Designing a minibinder for a TF-B3 domain protein

The binder covers a patch of loops and neighbouring strands on a TF-B3 domain-containing protein from Saliceae. This surface includes a short proline-threonine-glycine turn and a stretch near the C-terminus where charged and hydrophobic side chains mix.

Target sequence: MEFELVNKKLTRTDIKSCLVYPTGNLRHFQMVQGQNPISLAARDPTGRVWEFKLCTRNRGRYWKPVIRGDWLKYVRKNGLKVNDSIILTKVEDAENGVSYNIRVEPNLELAIYSHFS

Starting design, a two-helix minibinder of 66 residues: QEFTVYEALEYIYRNYRRYLAELEARAQREGPSAEQLAFHERQIEEIFRRDLEKLLKLIEKAAKQQ

Co-folded model of the target and the binder:
């Protein structure tokens, strides 16, 4: 079963600092609140593994989940710019357990909207 | 505005070619088995197929709304 953890168009913050993680998708981790960081070994389509870190709590004043670790290396290696899109997924396999995948994805919905609007 | 469908197709194809080129570069550097290479080639081809299907479904949906 495959779940989308992140499917977004990248902002300047994402490119320059860390990937802002959608808070509602924290439910895909069986998390102890306050555990930090959570390691995500994400595989790209070529088989390369990227070690991401999901930081779900900072200092308790404001809660903003972000992905760090290899994220900026991934940005540089793939030449990602503002408005490029990525998709990060979690795969749950009864036989093989949990795995993570990341890929670059075009924003197809914006393209179609512009074409037919 | 009117160029977006063709740009989406070009992006999908360029993304596919980029992944294949990176896989080839890694294969030359790391020497994976033929089975490992075939597996990753199929993964890259599946992403290409999924992207095309998604684009086609979105085009079909938008056309029906007219």
């Amino acid at each position: 079963m495959e779940f989308e953890l992140v499917n977004k168009k990248l902002t300047r913050t994402d490119i320059k600092s860390c990937l802002v993680y959608p808070t509602g998708n924290l439910r895909h981790f069986q998390m102890v609140q306050g555990q930090n960081p959570i390691s995500l070994a994400a595989r790209d389509p070529t088989g390369r593994v990227w070690e991401f870190k999901l930081c779900t709590r900072n200092r308790g004043r404001y809660w903003k989940p972000v992905i760090r670790g290899d994220w900026l290396k991934y940005v540089r290696k793939n030449g990602l710019k503002v408005n490029d899109s990525i998709i990060l997924t979690k795969v749950e396999d009864a036989e093989n357990g949990v795995s993570y995948n990341i890929r670059v994805e075009p924003n197809l919905e914006l393209a179609i909207y512009s074409h037919f609007s | 505005q009117e160029f977006t469908v063709y740009e989406a197709l070009e992006y999908i194809y360029r993304n596919y070619r980029r992944y294949l080129a990176e896989l080839e570069a890694r294969a030359q550097r790391e020497g994976p088995s033929a089975e490992q290479l075939a597996f990753h080639e199929r993964q890259i081809e599946e992403i290409f197929r999924r992207d095309l299907e998604k684009l086609l479904k979105l085009i079909e949906k938008a056309a029906k709304q007219q």

All structures and outcomes here are computed rather than measured, with each effect judged by comparing how the predicted interfaces score. Every round alters the current lead, the best design up to that point, and substitutions always refer to the binder.

1. Q: What do Y11W in helix 1 and I47V in helix 2 do to the starting design? A: Predicted binding is much stronger, and both are carried forward. Binder Tyr11 touches only target Pro106, whereas the broader tryptophan ring also covers Val104 and Glu105. Binder Val47 keeps isoleucine's contacts with target Pro45 and Arg103. The wider coverage may help, but neither substitution can be credited alone.

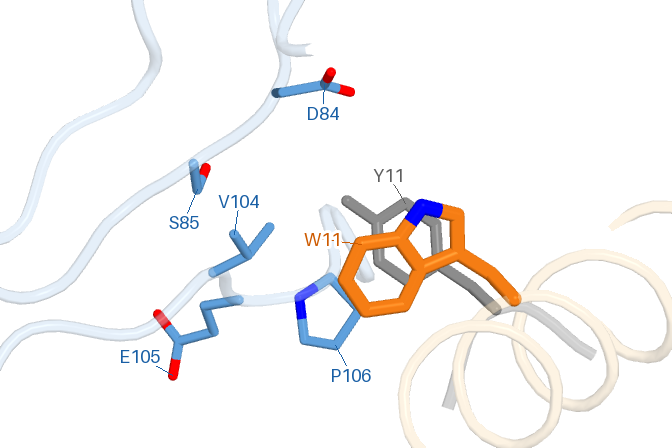
Y11W, with the old side chain gray, the new one orange, and target residues including Val104, Glu105 and Pro106 blue. Only one of the repeated predictions is pictured each time, with dashes for its possible hydrogen bonds; a bond that most other predictions lack is treated as absent in the text.

2. Q: How do W11V and E22D, both in helix 1, fare? A: The variant scores below the current lead and is dropped. Binder Val11 reaches only target Pro106, while the shorter Asp22 keeps a salt bridge to target Lys77 but leaves Thr46. Either loss of packing could be responsible.

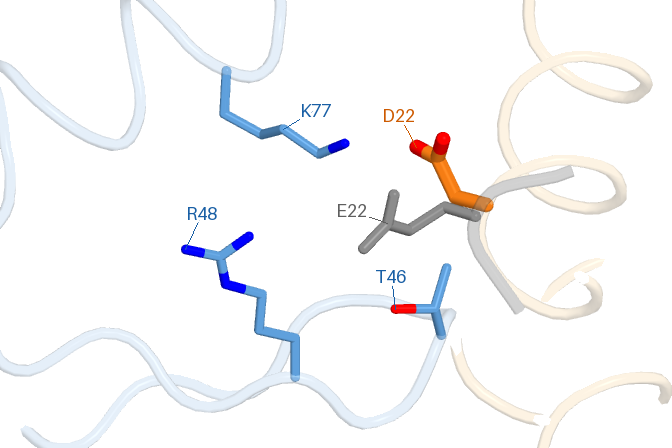
E22D beside target Thr46, Arg48 and Lys77.

3. Q: What follows from E2D in the binder's N-terminal loop? A: Predicted binding is about the same, so the current lead stays. Binder Glu2 only grazes target His115, and Asp2 has no consistent partner, so there is probably little to lose.

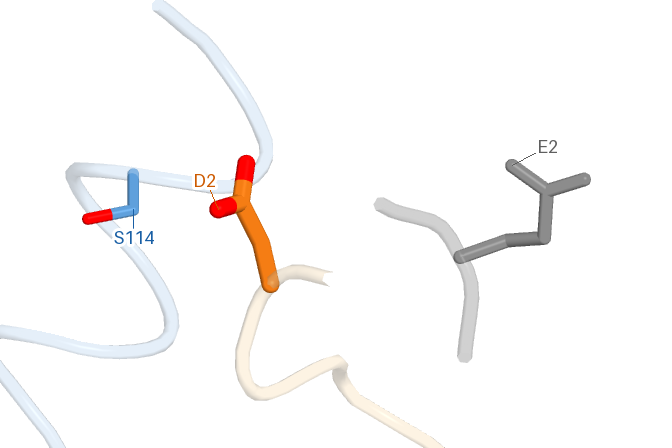
E2D near target Ser114, with the old binder laid onto the new pose.

4. Q: What happens with H40Y in helix 2? A: It scores level with the current lead and is not kept. Both rings rest against target Thr46 and Gly47. Tyrosine also reaches target Arg43 and hydrogen bonds to it, without evident benefit.

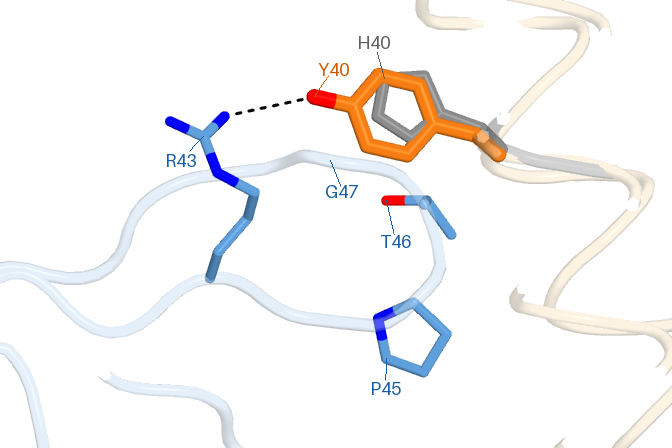
H40Y with target Arg43, Pro45, Thr46 and Gly47.

5. Q: What is the effect of Q43M and K54N in helix 2? A: The modelled interaction hardly changes, and neither is retained. Binder position 43 just brushes target Pro45 either way. Binder Asn54 gives up lysine's salt bridge to target Glu105 and most of its contact with Leu108. The contacts do not explain why this costs so little.

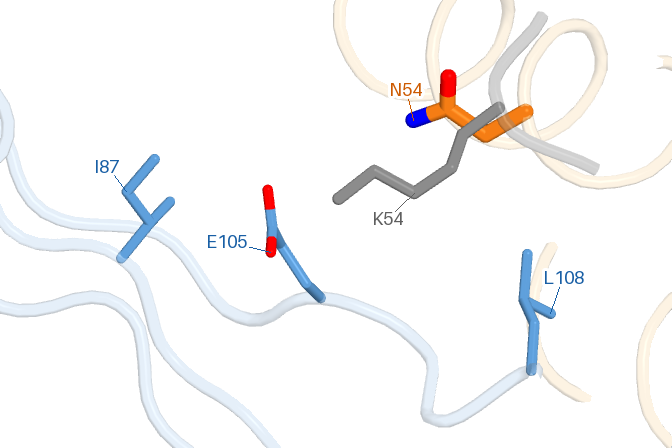
K54N near target Ile87, Glu105 and Leu108.

6. Q: How does the binder respond to H40L in helix 2 and Q66M at its C-terminus? A: There is a predicted loss, and the pair is set aside. Binder Leu40 holds target Thr46 but loses Gly47, while Met66 lies against target Phe116 as glutamine does. Binder Leu23 also leaves target Thr46, so a looser fit around the turn is a possible cause.

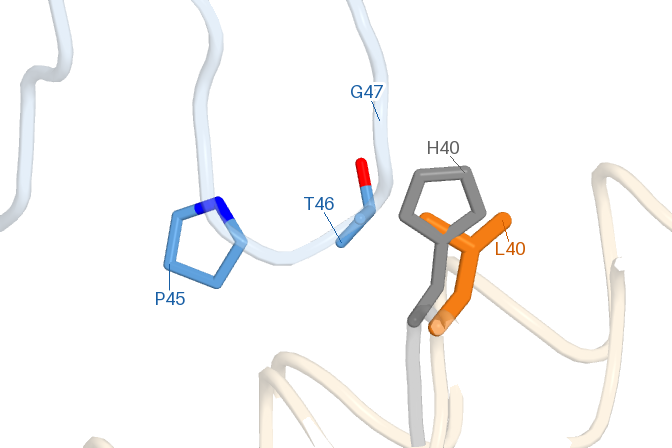
H40L beside target Pro45, Thr46 and Gly47.

7. Q: What comes of K54R and L58N in helix 2? A: The modelled interaction gets stronger, making this the current lead. Binder Arg54 preserves the salt bridge to target Glu105 and the contact with Leu108, while Asn58 keeps target Leu108 but releases Ile112. Elsewhere, binder Glu2 meets target Ala111, and binder Phe3 gains contact with target Asn107 and a backbone hydrogen bond to Ala111. The benefit may therefore be indirect, through a better seated N-terminal loop.

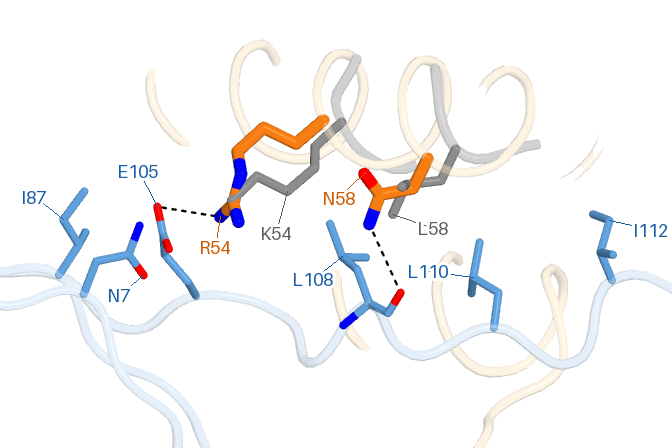
K54R and L58N among target Glu105, Leu108, Leu110 and Ile112.

8. Q: What about Q1Y at the N-terminus with R26D in helix 1? A: Predicted binding is much weaker, and both are discarded. Binder Tyr1 loses glutamine's hydrogen bond to target Asn83. Binder Asp26 forms a salt bridge with target Arg48 but cannot donate arginine's hydrogen bond to the Thr46 backbone. The backbone bond from binder Phe3 to target Ala111 also goes, and the new charge pair apparently cannot offset these losses.

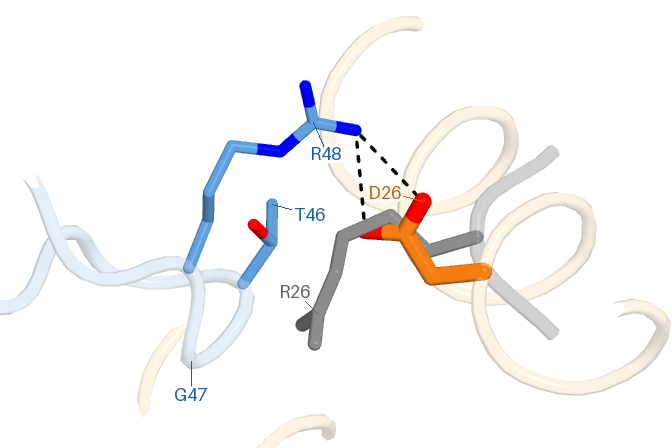
R26D with target Thr46, Gly47 and Arg48.

9. Q: What does Q1H do on its own? A: The prediction is essentially unchanged, and Gln1 stays. Histidine loses the hydrogen bond to target Asn83, only skimming that residue and Glu109. The bond thus seems dispensable, which casts suspicion on R26D in round 8 without isolating it.

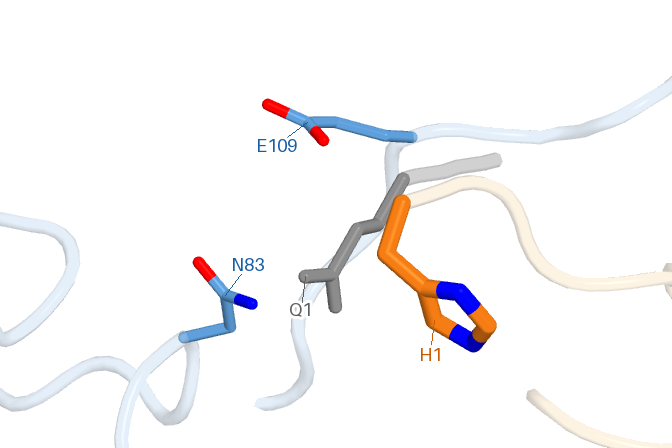
Q1H near target Asn83 and Glu109.

10. Q: How do Y19Q in helix 1 and the reversion N58L in helix 2 turn out? A: They bring a large predicted loss, so the current lead stands. Binder Gln19 still touches target Pro45 and Thr46 but lacks tyrosine's hydrogen bond to the Val104 backbone. Binder Leu58 regains target Ile112, while binder Glu2 and Leu55 lose target Ala111 and Leu110, respectively. Either substitution could contribute.

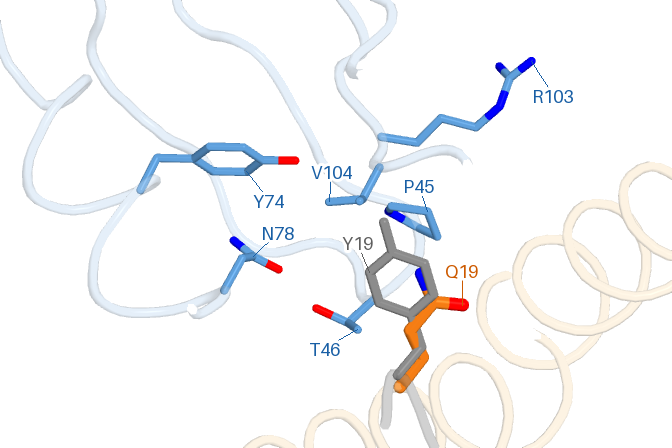
Y19Q with target residues including Pro45, Thr46 and Val104.

11. Q: Where do L23E and R26K in helix 1 leave the design? A: It scores far below the current lead, and neither is kept. In the lead, binder Leu23 rests on target Thr46, and binder Arg26 bonds to that threonine's backbone and lies along target Arg48. The variant cannot be placed reliably, so disruption of this grip by a new charge or a shorter donor is only a guess.

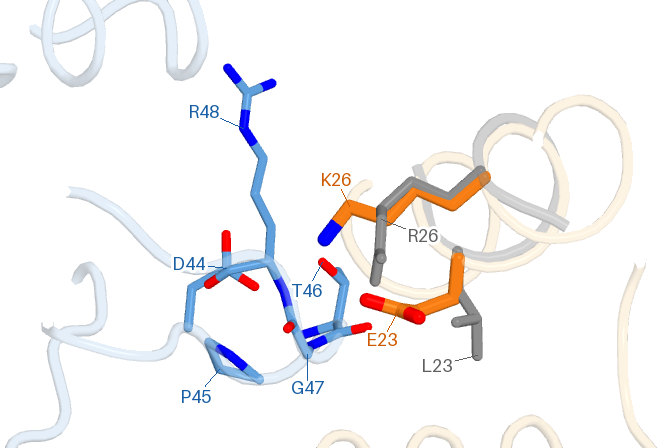
R26K and L23E near target Thr46, Gly47 and Arg48, with the variant laid onto the earlier design's pose.

12. Q: What results from N15D in helix 1 and Q43I in helix 2? A: The modelled interaction gets much weaker, and the pair is rejected. Binder Asn15 and Gln43 make only glancing contact with target Val104 and Pro45, respectively. The variant's placement is uncertain, and such light contacts do not explain the size of the loss.

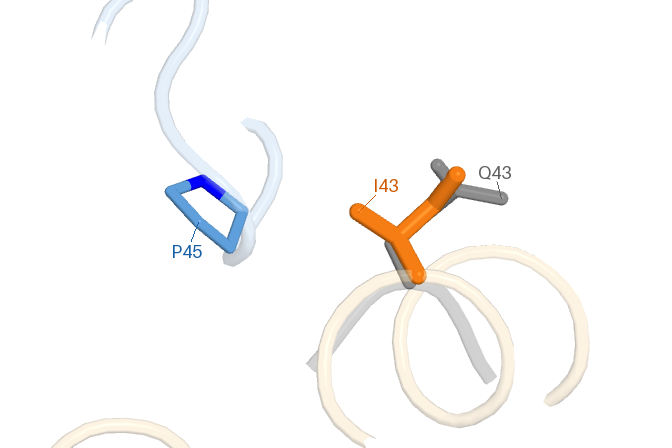
Q43I beside target Pro45.

13. Q: How does D51V in helix 2 compare? A: Predicted binding is far weaker, so Asp51 remains. This binder aspartate sits against target Pro106, and with valine no dependable arrangement emerges. The site may need the carboxylate, or the branched valine may suit the helix poorly.

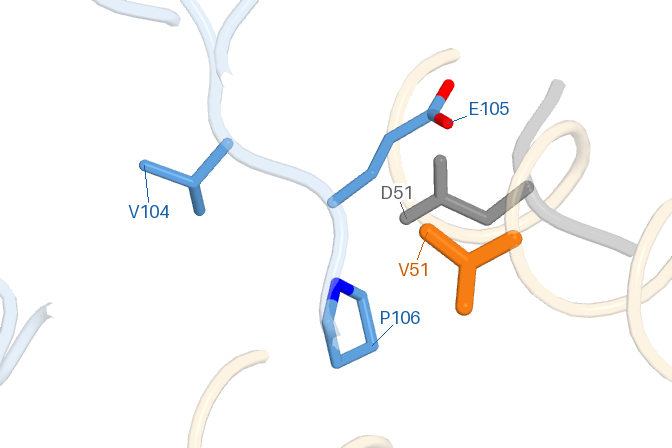
D51V with target Val104, Glu105 and Pro106.

14. Q: What does W11K in helix 1 bring? A: It gives a predicted gain and becomes the current lead. Binder Lys11 trades tryptophan's packing over target Val104, Glu105 and Pro106 for a salt bridge to Asp84 and contact with Asn107. Binder Val5 and Ile12 also pick up target Leu110 and Leu108, respectively. A flexible, positive side chain seems to suit this spot beside an acid better than a broad ring does.

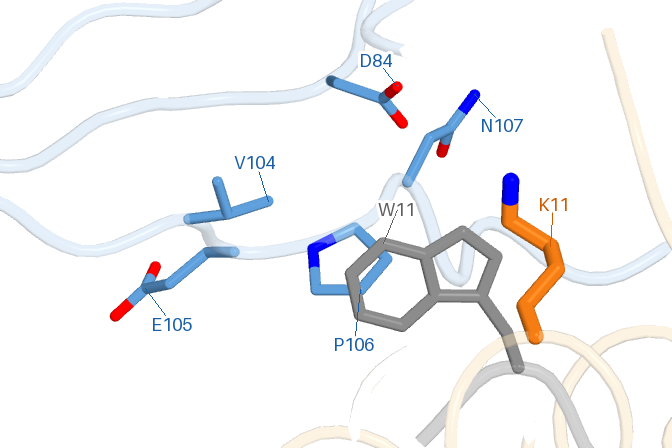
W11K among target Asp84, Val104, Glu105, Pro106 and Asn107.

15. Q: What happens when K11L in helix 1 joins L55I in helix 2? A: The predicted loss is large, and both are dropped. Binder Leu11 touches target Val104 but cannot pair with Asp84, and binder position 55 shifts from target Leu110 to Pro106. Binder Phe3 also loses a backbone bond to target Glu109, suggesting that the disturbance spreads to the N-terminal loop.

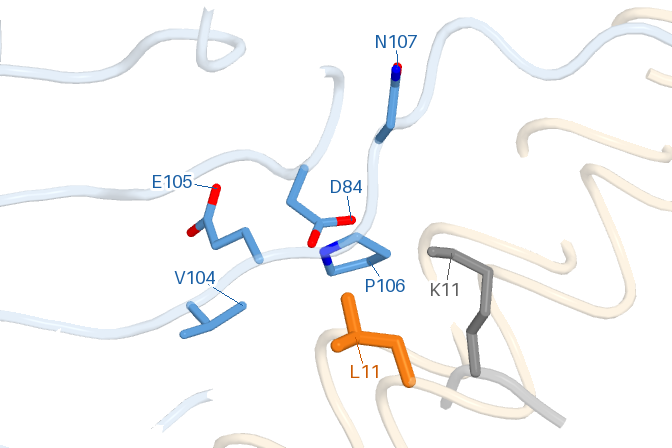
K11L with target residues including Asp84, Val104 and Asn107.

16. Q: How do H40L and V47L in helix 2 perform? A: Predicted binding is weaker, leaving the current lead in place. Binder Leu40 still touches target Thr46 and Gly47 but cannot make the hydrogen bond that histidine now gives the Pro45 backbone. Binder Leu47 adds contact with target Arg103, while binder Lys11 loses its bridge to target Asp84. Both variants with Leu40 fall behind, hinting that a polar group is useful there.

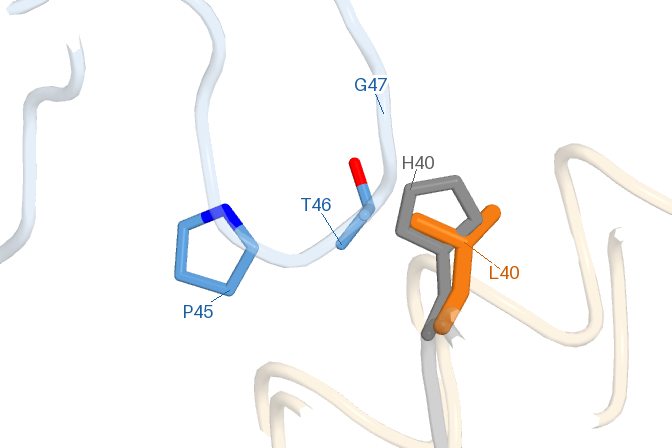
H40L against target Pro45, Thr46 and Gly47.

17. Q: What do Y6P in helix 1 and I44V in helix 2 change? A: The variant scores about even with the current lead and is not adopted. Binder position 6 has no lasting target contact either way, and proline is often tolerated near the start of a helix. Binder Val44 seems large enough to maintain isoleucine's packing against target Pro45 and Thr46.

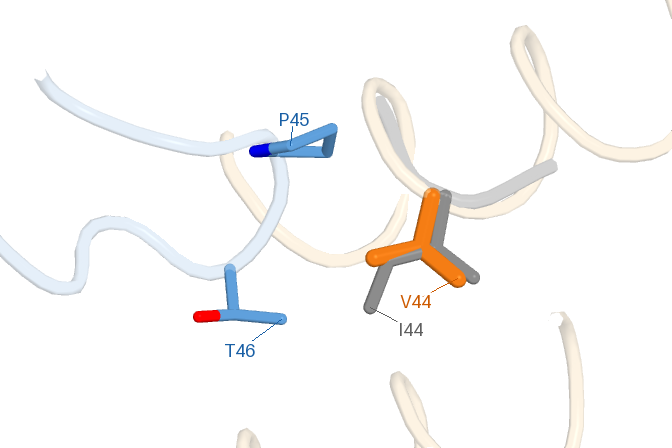
I44V beside target Pro45 and Thr46.

18. Q: What is the outcome of N15K in helix 1 with A62V in helix 2? A: The modelled interaction holds steady, and neither is carried forward. Binder Lys15 keeps target Pro106 and adds a hydrogen bond to the Val104 backbone. Binder Val62 meets target Leu110 and Ile112, where alanine scarcely reaches Ile112. The added contacts bring no clear advantage, for reasons that are not apparent.

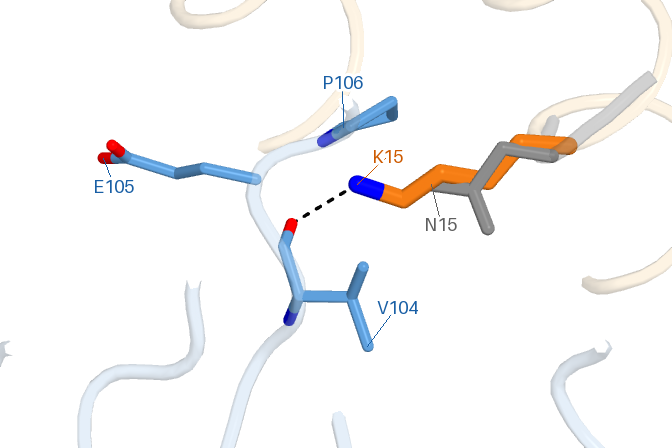
N15K with target Val104, Glu105 and Pro106.

19. Q: How do Y19L in helix 1 and H40S in helix 2 fare? A: Predicted binding is much the same, so the current lead is unchanged. Binder Leu19 keeps target Thr46 but loses Pro45. Binder Ser40 hydrogen bonds to the backbone of target Thr46 instead of Pro45, perhaps filling histidine's role. Binder Lys11 exchanges its bridge to target Asp84 for a bond to the Asn107 backbone.

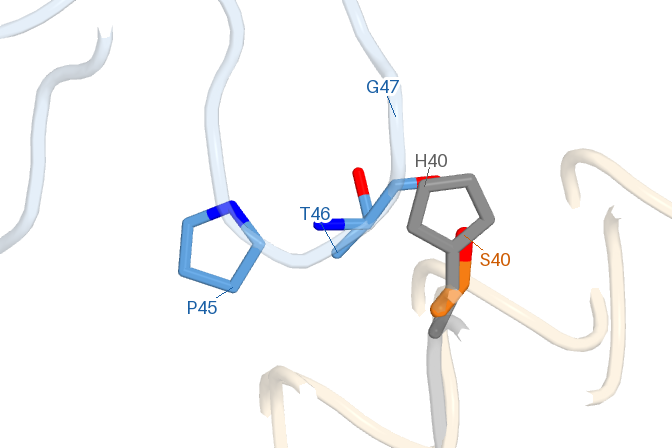
H40S near target Pro45, Thr46 and Gly47.

The best design overall comes from round 14. It carries Y11K, I47V, K54R and L58N, scores far above the starting design, and has a confidently predicted interface.

Final sequence: QEFTVYEALEKIYRNYRRYLAELEARAQREGPSAEQLAFHERQIEEVFRRDLERLLKNIEKAAKQQ

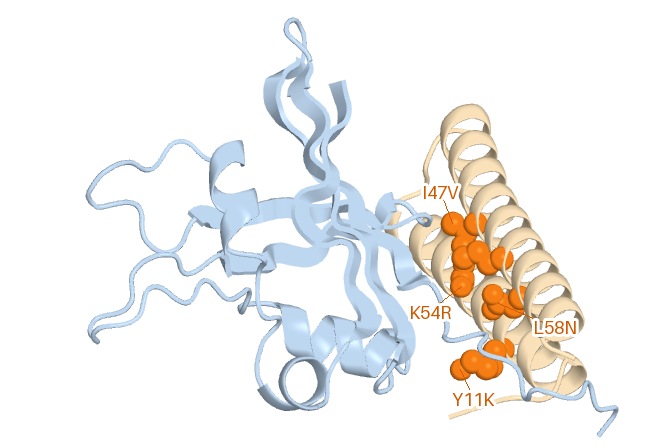
The whole final complex, with the target pale blue, the binder pale orange and the side chains that differ from the start as orange spheres.

At the target's turn from Pro45 to Gly47, the predictions favor packing from binder Tyr19, Leu23, Ile44 and Val47, with Arg26 and His40 donating hydrogen bonds to the target backbone. Variants with Leu19, Val44, or tyrosine or serine at position 40 hold level, so there is some freedom in size.

Along the target's C-terminal stretch, they favor binder Arg54 paired with target Glu105, and binder Asn58 bonded to the backbone of target Leu108. Hydrophobic binder residues Val5, Leu55 and Ile59 gather around target Leu110, and the backbone of binder Phe3 pairs with target Glu109 and Ala111. Lysine at binder position 11, within reach of target Asp84 and Asn107, gives the only predicted gain traced to a single substitution.

The clearest thing to avoid is valine in place of binder Asp51. Paired substitutions also argue, less directly, against leucine at binder position 40, valine or leucine at 11, a return to leucine at 58, and acidic side chains at 15, 23 or 26.